The binder covers an exposed helix, and the loops beside it, on molybdenum cofactor biosynthesis protein MoaE from a Candidatus Bathyarchaeota archaeon. This surface mixes charged side chains with a histidine and small residues.

Target sequence: MWDVKIYEGPVDLPIGQVIASVRENPELDEAGCIALYLGIVRGVSEDGREVESFLVEGDRDEVEKLLRHLAARLEGRWGVIDVRIHLVMGRLSVGDPILLVVVAGEYREDVLQAVKDAVDAIKSLKVLRKTEVLRQGE

Starting minibinder, 93 residues: NLIEKARSFEQRLQELLASGNFDEEELEELLEEAFELEEEFERFIAEVYNGSGDDNEELKEEADELMDILPRIYKLIKELHKQLRKRRREQRQ

Predicted structure:
Amino acid sequence: MWDVKIYEGPVDLPIGQVIASVRENPELDEAGCIALYLGIVRGVSEDGREVESFLVEGDRDEVEKLLRHLAARLEGRWGVIDVRIHLVMGRLSVGDPILLVVVAGEYREDVLQAVKDAVDAIKSLKVLRKTEVLRQGE
Amino acid sequence: NLIEKARSFEQRLQELLASGNFDEEELEELLEEAFELEEEFERFIAEVYNGSGDDNEELKEEADELMDILPRIYKLIKELHKQLRKRRREQRQ
């Protein structure tokens, strides 16, 4: 089972509701692990400059289709039970949530790898433009 | 011909799931085939949606059809994983 949702941000992600929905999955009695990744806007860029805001843009329908494909691929690749991907678009402030990935599965090794692969794949999506807006004069 | 390749692979997975006649090495080989198919799919999607892909609606229809088939392929592979896990539990008894 999988679910993908895109939000117009800034917004708080419904972490408790997503986990509750995962726990309602009829196949969850086979699960030994639920893992969660929450991506937030970092205040410092990779090269050490101060970040003022973070802009996430893309065609919502196109991104959603690719994320649905990604979720299905992760289920097949790792044999996990449930994959949830919730993404925030818009202009976000430092500390705001961007991405929630929740994966449930039988073995922690598969679950943790699926989370890593999901995050890596989403960060590599070219249709999803991500721009760090740097603080002026910094 | 990418759609025919995907449909043929889907049918092979359905037959394996129904027969149960496969092992871990075969599942690894099937995963490699799925990755190759997905690489072809990703290049095709990038051509249609990311590049200069304002070309024609035939390509978009093919992309949409592939977007329907590939998730089914991965769900079938998930079911093959479940069968192998069940076999391992039964062999430990």

All structures and outcomes here come from comparing computed models, not from measurements. Each step mutates the working design, meaning the best binder so far.

## Step 1: P71I

Problem: Binder P71, in helix 3, rests against target A72. If we swap in P71I, does the binder hold on any differently?

Solution: Yes, it is predicted to hold on far better, and this becomes the working design. I71 contacts both target H69 and A72. Replacing proline probably steadies the helix while adding nonpolar contact.

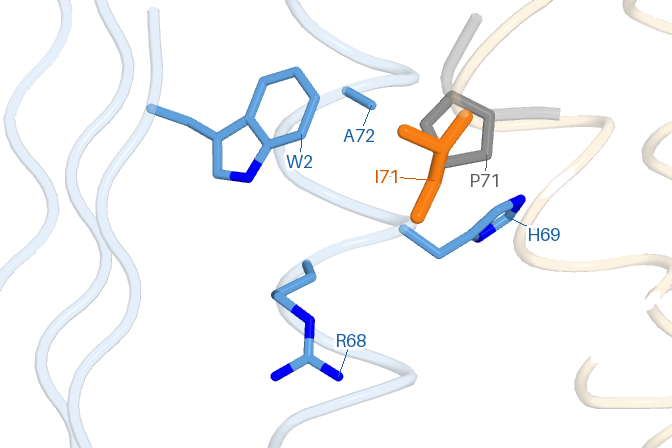
P71I near target W2, R68, H69 and A72, with the old side chain gray, the new one orange and target residues blue. Dashes in these pictures mark polar contacts in a single prediction; some don't hold up in repeat predictions, and the text doesn't count them.

## Step 2: E38G

Problem: Binder E38, in helix 2, hydrogen-bonds to target H69 and forms a salt bridge with R73. Is binding increased, decreased or unchanged by E38G?

Solution: Decreased, in the prediction. Glycine keeps neither interaction, and its flexibility may also loosen the helix.

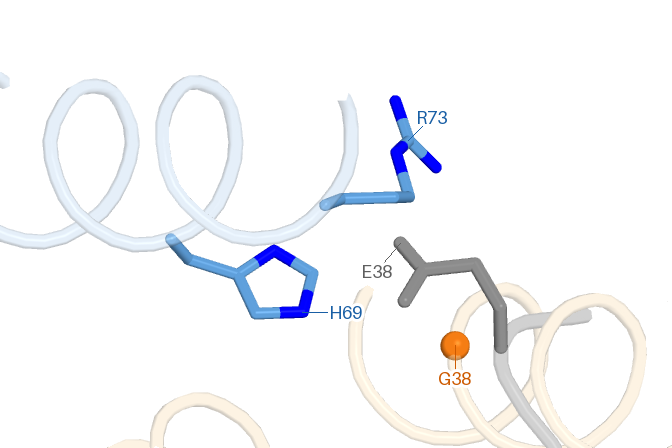
E38G beside target H69 and R73.

## Step 3: H81N

Problem: Binder H81, in helix 3, hydrogen-bonds to the target's G76 backbone and lies against G79. What verdict describes the effect of H81N?

Solution: Decline, as modelled. N81 only grazes target G79 and is probably too short to keep the hydrogen bond.

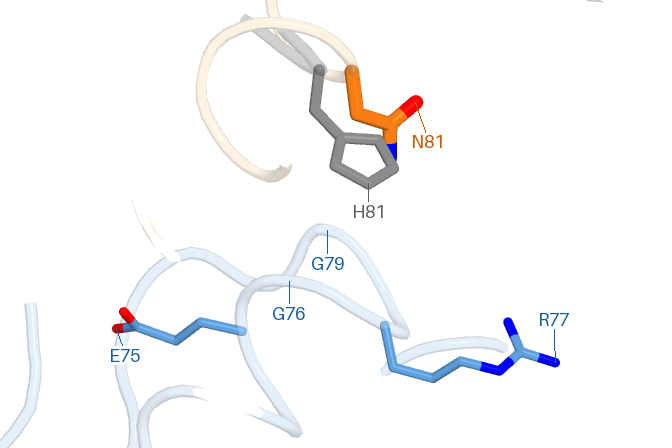
H81N beside target E75, G76, R77 and G79.

## Step 4: M67Y, I71Y, H81R

Problem: Along helix 3, binder M67 touches target K65, L66 and H69; I71 meets H69 and A72; H81 meets G76 and G79. How does the M67Y, I71Y, H81R variant bind?

Solution: It is predicted to bind more weakly than the working design. Y67 keeps methionine's partners, Y71 trades target H69 for R68, and R81 adds a bond to the target's E75 backbone. The extra bulk may disturb contacts elsewhere.

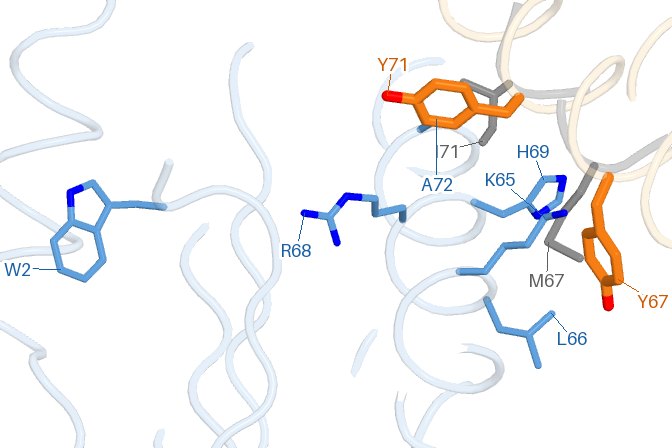
M67Y and I71Y beside target W2, K65, L66, R68, H69 and A72.

## Step 5: F41R, E42D, R85L

Problem: In helix 2, binder F41 leans on target H69 and E42 brushes R73; in helix 3, R85 pairs with target E30. How does the F41R, E42D, R85L variant fare?

Solution: It fares worse in the model. R41 and D42 find no stable partner, and L85 only skims target E30 and E106. Lost ring packing and charge pairing may both contribute.

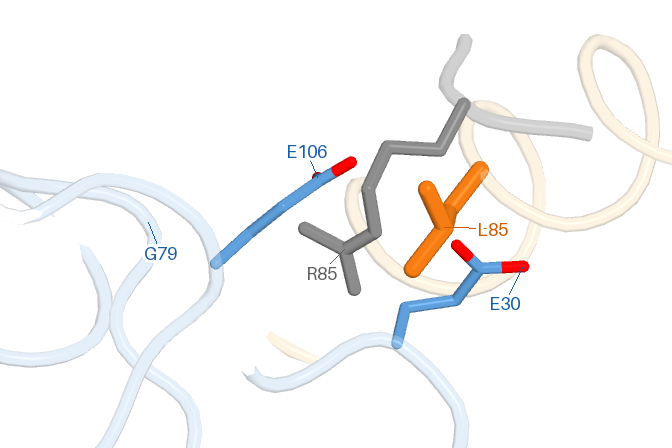
R85L beside target E30, G79 and E106.

## Step 6: Y49H

Problem: Binder Y49, in helix 2, contacts target E62 and V127. Does Y49H change the binder's hold?

Solution: Not really; the predicted hold is similar, so Y49 stays. H49 makes no lasting contact, suggesting that tyrosine adds little here.

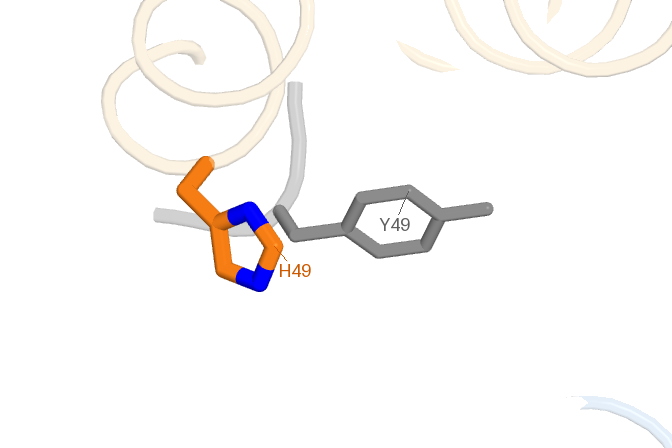
Y49H, with the old binder laid onto the new pose.

## Step 7: D64E

Problem: Binder D64, in helix 3, lies against target K65 in a salt bridge. Does D64E increase binding, decrease it or leave it unchanged?

Solution: Predicted binding is essentially unchanged, and D64 stays. E64 keeps the bridge, so charge seems to matter more than length.

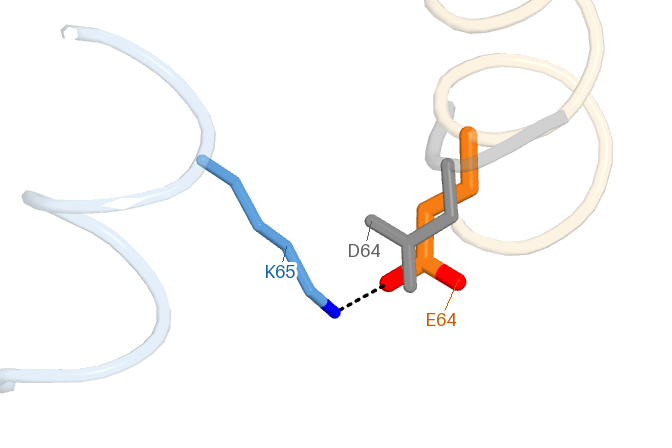
D64E beside target K65.

## Step 8: L70V, Y74R, R85A, R88A

Problem: In helix 3, binder L70 touches target H69, and Y74 covers A72, R73 and G76. Binder R85 pairs with target E30, while R88 grazes E106. What follows from L70V, Y74R, R85A and R88A?

Solution: Decline, and a large one, is predicted. The binder cannot be placed reliably. An arginine facing target R73 may be repelled, but no mutation is tested alone.

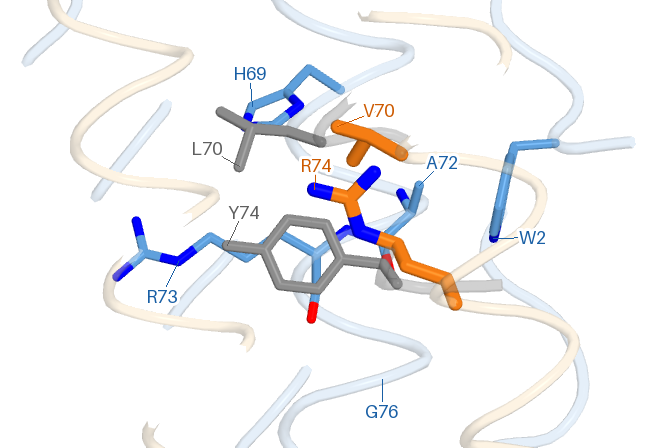
Y74R and L70V with target W2, H69, A72, R73 and G76.

## Step 9: E38K, D64L, L70W

Problem: Binder E38 engages target H69 and R73, D64 pairs with K65, and L70 meets H69. How does the E38K, D64L, L70W variant compare with the working design?

Solution: It is expected to bind far more weakly. Its position is uncertain, though removing the acidic partners of target R73 and K65 is a plausible cause, as is crowding by tryptophan.

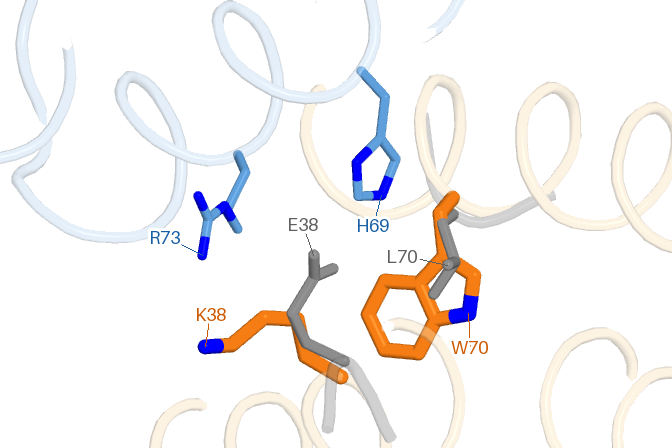
E38K and L70W with target H69 and R73.

## Step 10: Y49F, M67T, Y74K, R89F

Problem: Binder Y49 touches target E62 and V127, M67 and Y74 lie along the target helix, and R89, in helix 3, pairs with target E30. How do Y49F, M67T, Y74K and R89F fare together?

Solution: Far worse, by prediction. No trustworthy arrangement emerges. As in step 8, a positive charge replaces the binder's Y74 ring, which is suggestive but not proof.

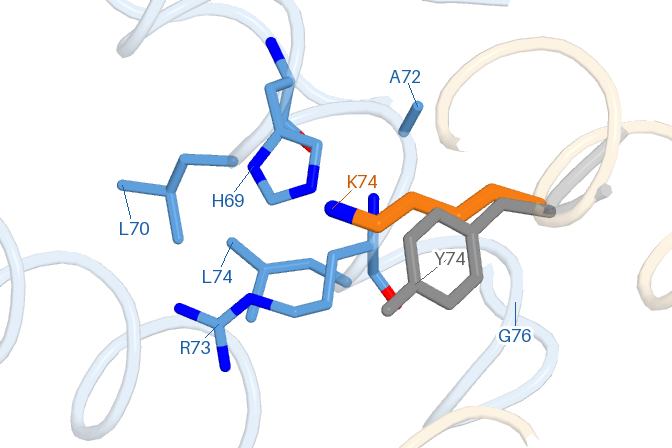
Y74K, laid onto the earlier design's pose, with target H69, L70, A72, R73, L74 and G76.

## Step 11: L31I, I71V, R89Q

Problem: Binder L31, in helix 2, brushes target G76 and R77; I71 meets H69 and A72; R89 pairs with E30. With L31I, I71V and R89Q, is the hold any different?

Solution: Not appreciably in the model, so the working design stands. I31 resembles leucine in its contacts, V71 keeps target H69, and Q89 skims target D29 and E30. A smaller branched residue seems tolerable at binder position 71.

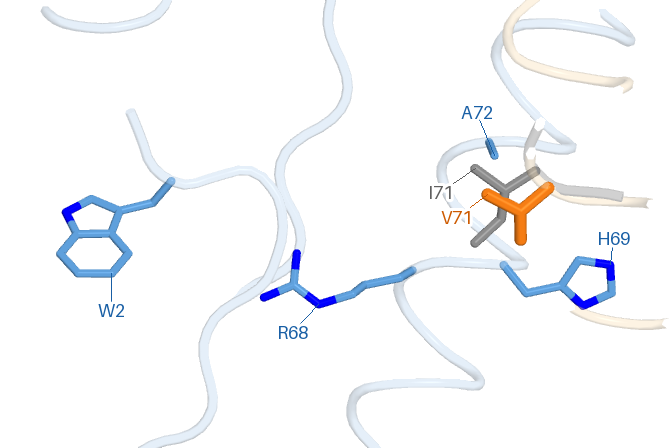
I71V beside target W2, R68, H69 and A72.

## Step 12: E38K, I45V, M67Q

Problem: Binder E38 engages target H69 and R73, I45 in helix 2 has no stable partner, and M67 spans target K65, L66 and H69. How would you classify binding after E38K, I45V and M67Q?

Solution: Greatly decreased, as computed. The binder sits differently, and none of the new residues holds a contact. Reversing the charge opposite target R73 may contribute.

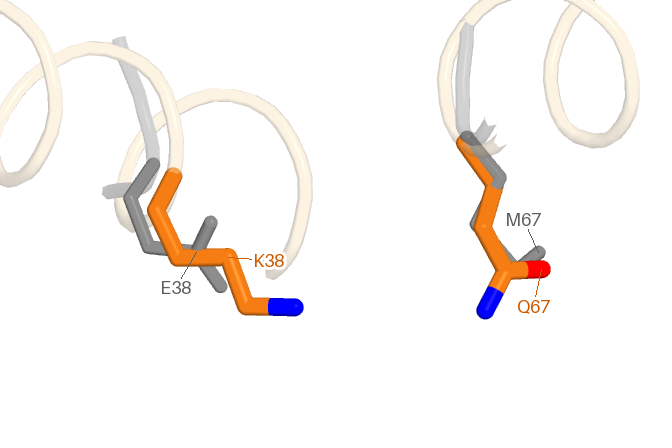
M67Q and E38K, with the old binder laid onto the new pose.

## Step 13: F41Y, L70F, R85V

Problem: Binder F41 and L70 both touch target H69, and R85 pairs with E30. Which word sums up F41Y, L70F and R85V?

Solution: Decline is the prediction. Y41 gains a hydrogen bond to target H69, but binder E38 loses its own, and H81 loses its bond to target G76. F70 and V85 make only glancing contact. The new bond apparently cannot repay these losses.

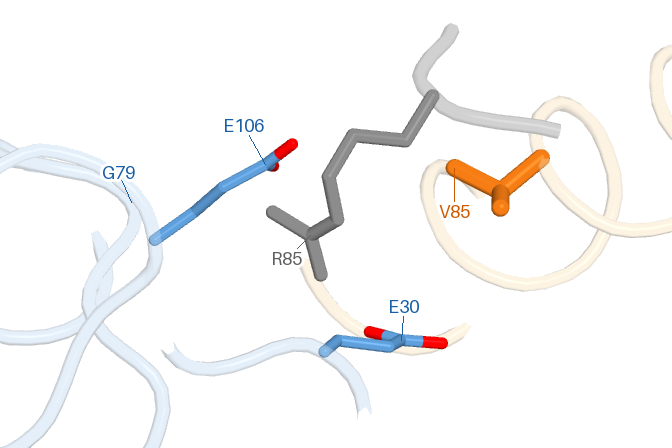
R85V beside target E30, G79 and E106.

## Step 14: E38D, Y74S, H81S

Problem: Binder E38, Y74 and H81 together contact target H69, A72, R73, G76 and G79. How does the E38D, Y74S, H81S variant bind?

Solution: More weakly than the working design, the model suggests. D38 touches target R73 without a salt bridge, S74 keeps only target A72, and S81 loses contact. The shorter side chains probably lack reach.

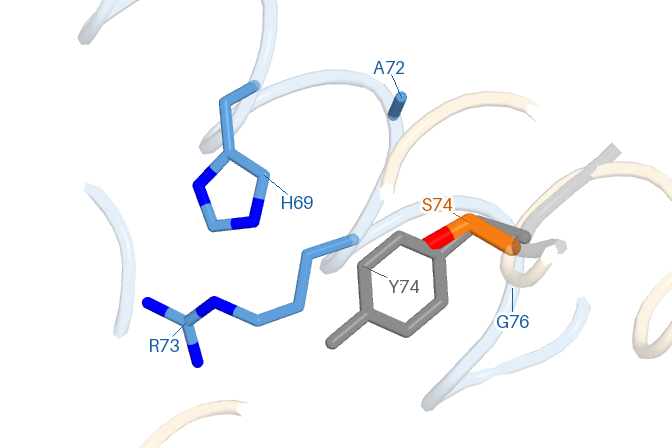
Y74S beside target H69, A72, R73 and G76.

## Step 15: K60L, K78R, K82L

Problem: In helix 3, binder K60, K78 and K82 pair with target E62, E75 and E27, respectively; K78 also bonds to the target's I81 backbone. How does the K60L, K78R, K82L variant fare?

Solution: It is predicted to fare worse. R78 keeps the salt bridge but not the backbone bond, and neither leucine finds a partner. Lost charge pairing is a likely contributor.

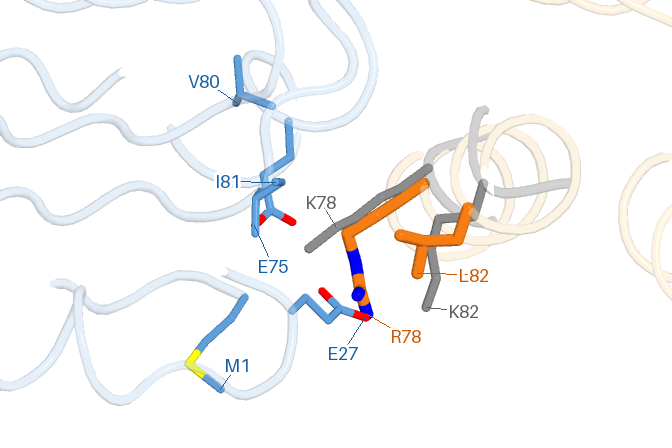
K78R and K82L beside target M1, E27, E75, V80 and I81.

## Step 16: E24D, Y49F, A63Y, M67V

Problem: Binder E24 (helix 2) and A63 (helix 3) lack stable contacts; Y49 touches target E62 and V127, and M67 spans K65, L66 and H69. Do E24D, Y49F, A63Y and M67V alter the hold?

Solution: Yes, the predicted hold is better, and all four carry forward. Y63 hydrogen-bonds to target E62 and lies against L66. F49 keeps target V127, V67 keeps target K65, and D24 remains unengaged. Tyrosine's added reach may help, though its share is not isolated.

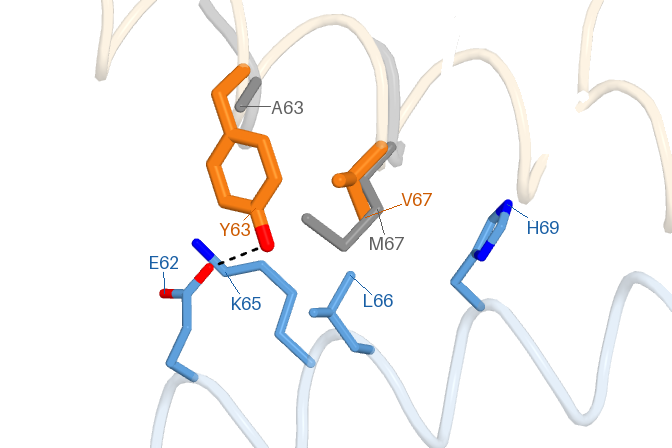
M67V and A63Y beside target E62, K65, L66 and H69.

## Step 17: N50E, N56Y, K78A

Problem: Binder N50 (helix 2) grazes target K126, N56 (helix 3) has no stable partner, and K78 engages target E75 and I81. Is binding increased, decreased or unchanged by N50E, N56Y and K78A?

Solution: Increased, as modelled, and all three join the working design. E50 forms a salt bridge with target K126, A78 still touches target E75, and Y56 stays unengaged. The new bridge may offset the lysine's lost bonds, but credit cannot be assigned.

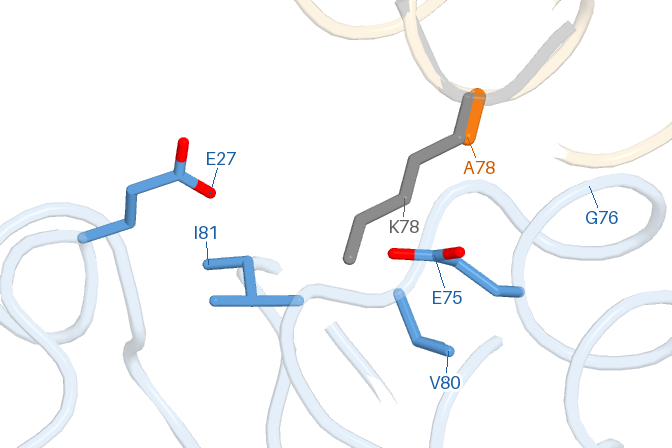
K78A beside target E27, E75, G76, V80 and I81.

## Step 18: V67A

Problem: Binder V67 rests against target K65. What does V67A bring?

Solution: Decline, by prediction, so V67 stays. A67 only brushes target K65 and H69 and is probably too small to fill the space.

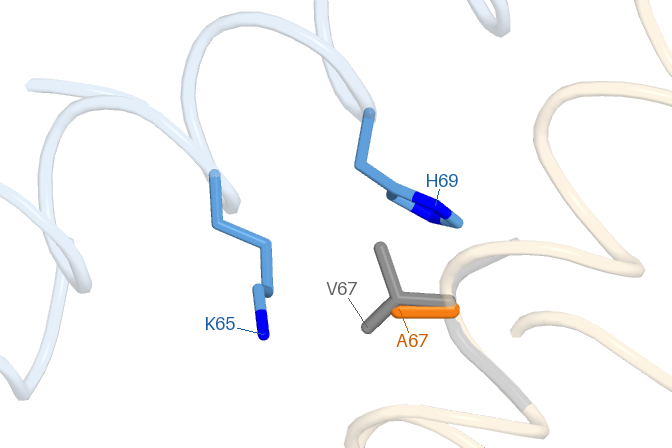
V67A beside target K65 and H69.

## What the target wants

The best design combines steps 1, 16 and 17. Its interface is confidently modelled, and it is predicted to bind far better than the start.

Final sequence: NLIEKARSFEQRLQELLASGNFDDEELEELLEEAFELEEEFERFIAEVFEGSGDDYEELKEEYDELVDILIRIYKLIAELHKQLRKRRREQRQ

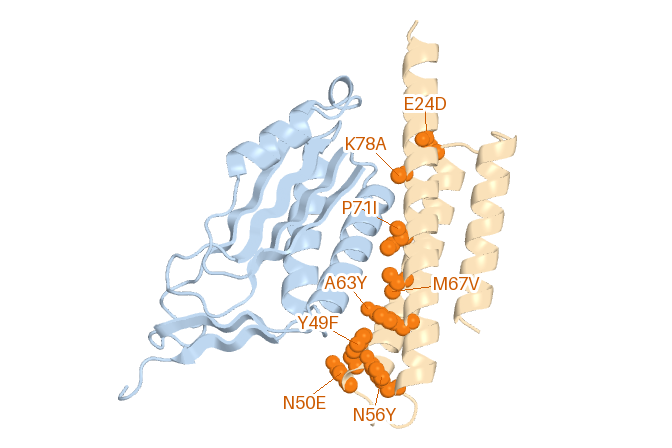
The final complex, with the target pale blue, the binder pale orange and side chains that differ from the start as orange spheres.

Single mutations give the clearest lessons. The predictions favor a branched nonpolar residue at binder position 71 against target H69 and A72, glutamate at 38 for target H69 and R73, histidine at 81 for the target's G76 backbone, and valine over alanine at 67.

With less certainty, they favor aromatic rings at binder positions 41, 63 and 74 along the target helix. They also favor matched charges around it: binder E50 and an acid at 64 for target K126 and K65, and binder K60, K82 and R85 for target E62, E27 and E30.

The predictions disfavor proline at binder position 71 and side chains too short to reach their partners at 38, 67 or 81. Every variant with a positive charge at 38 or 74 is predicted to bind far worse, although each also carries other mutations.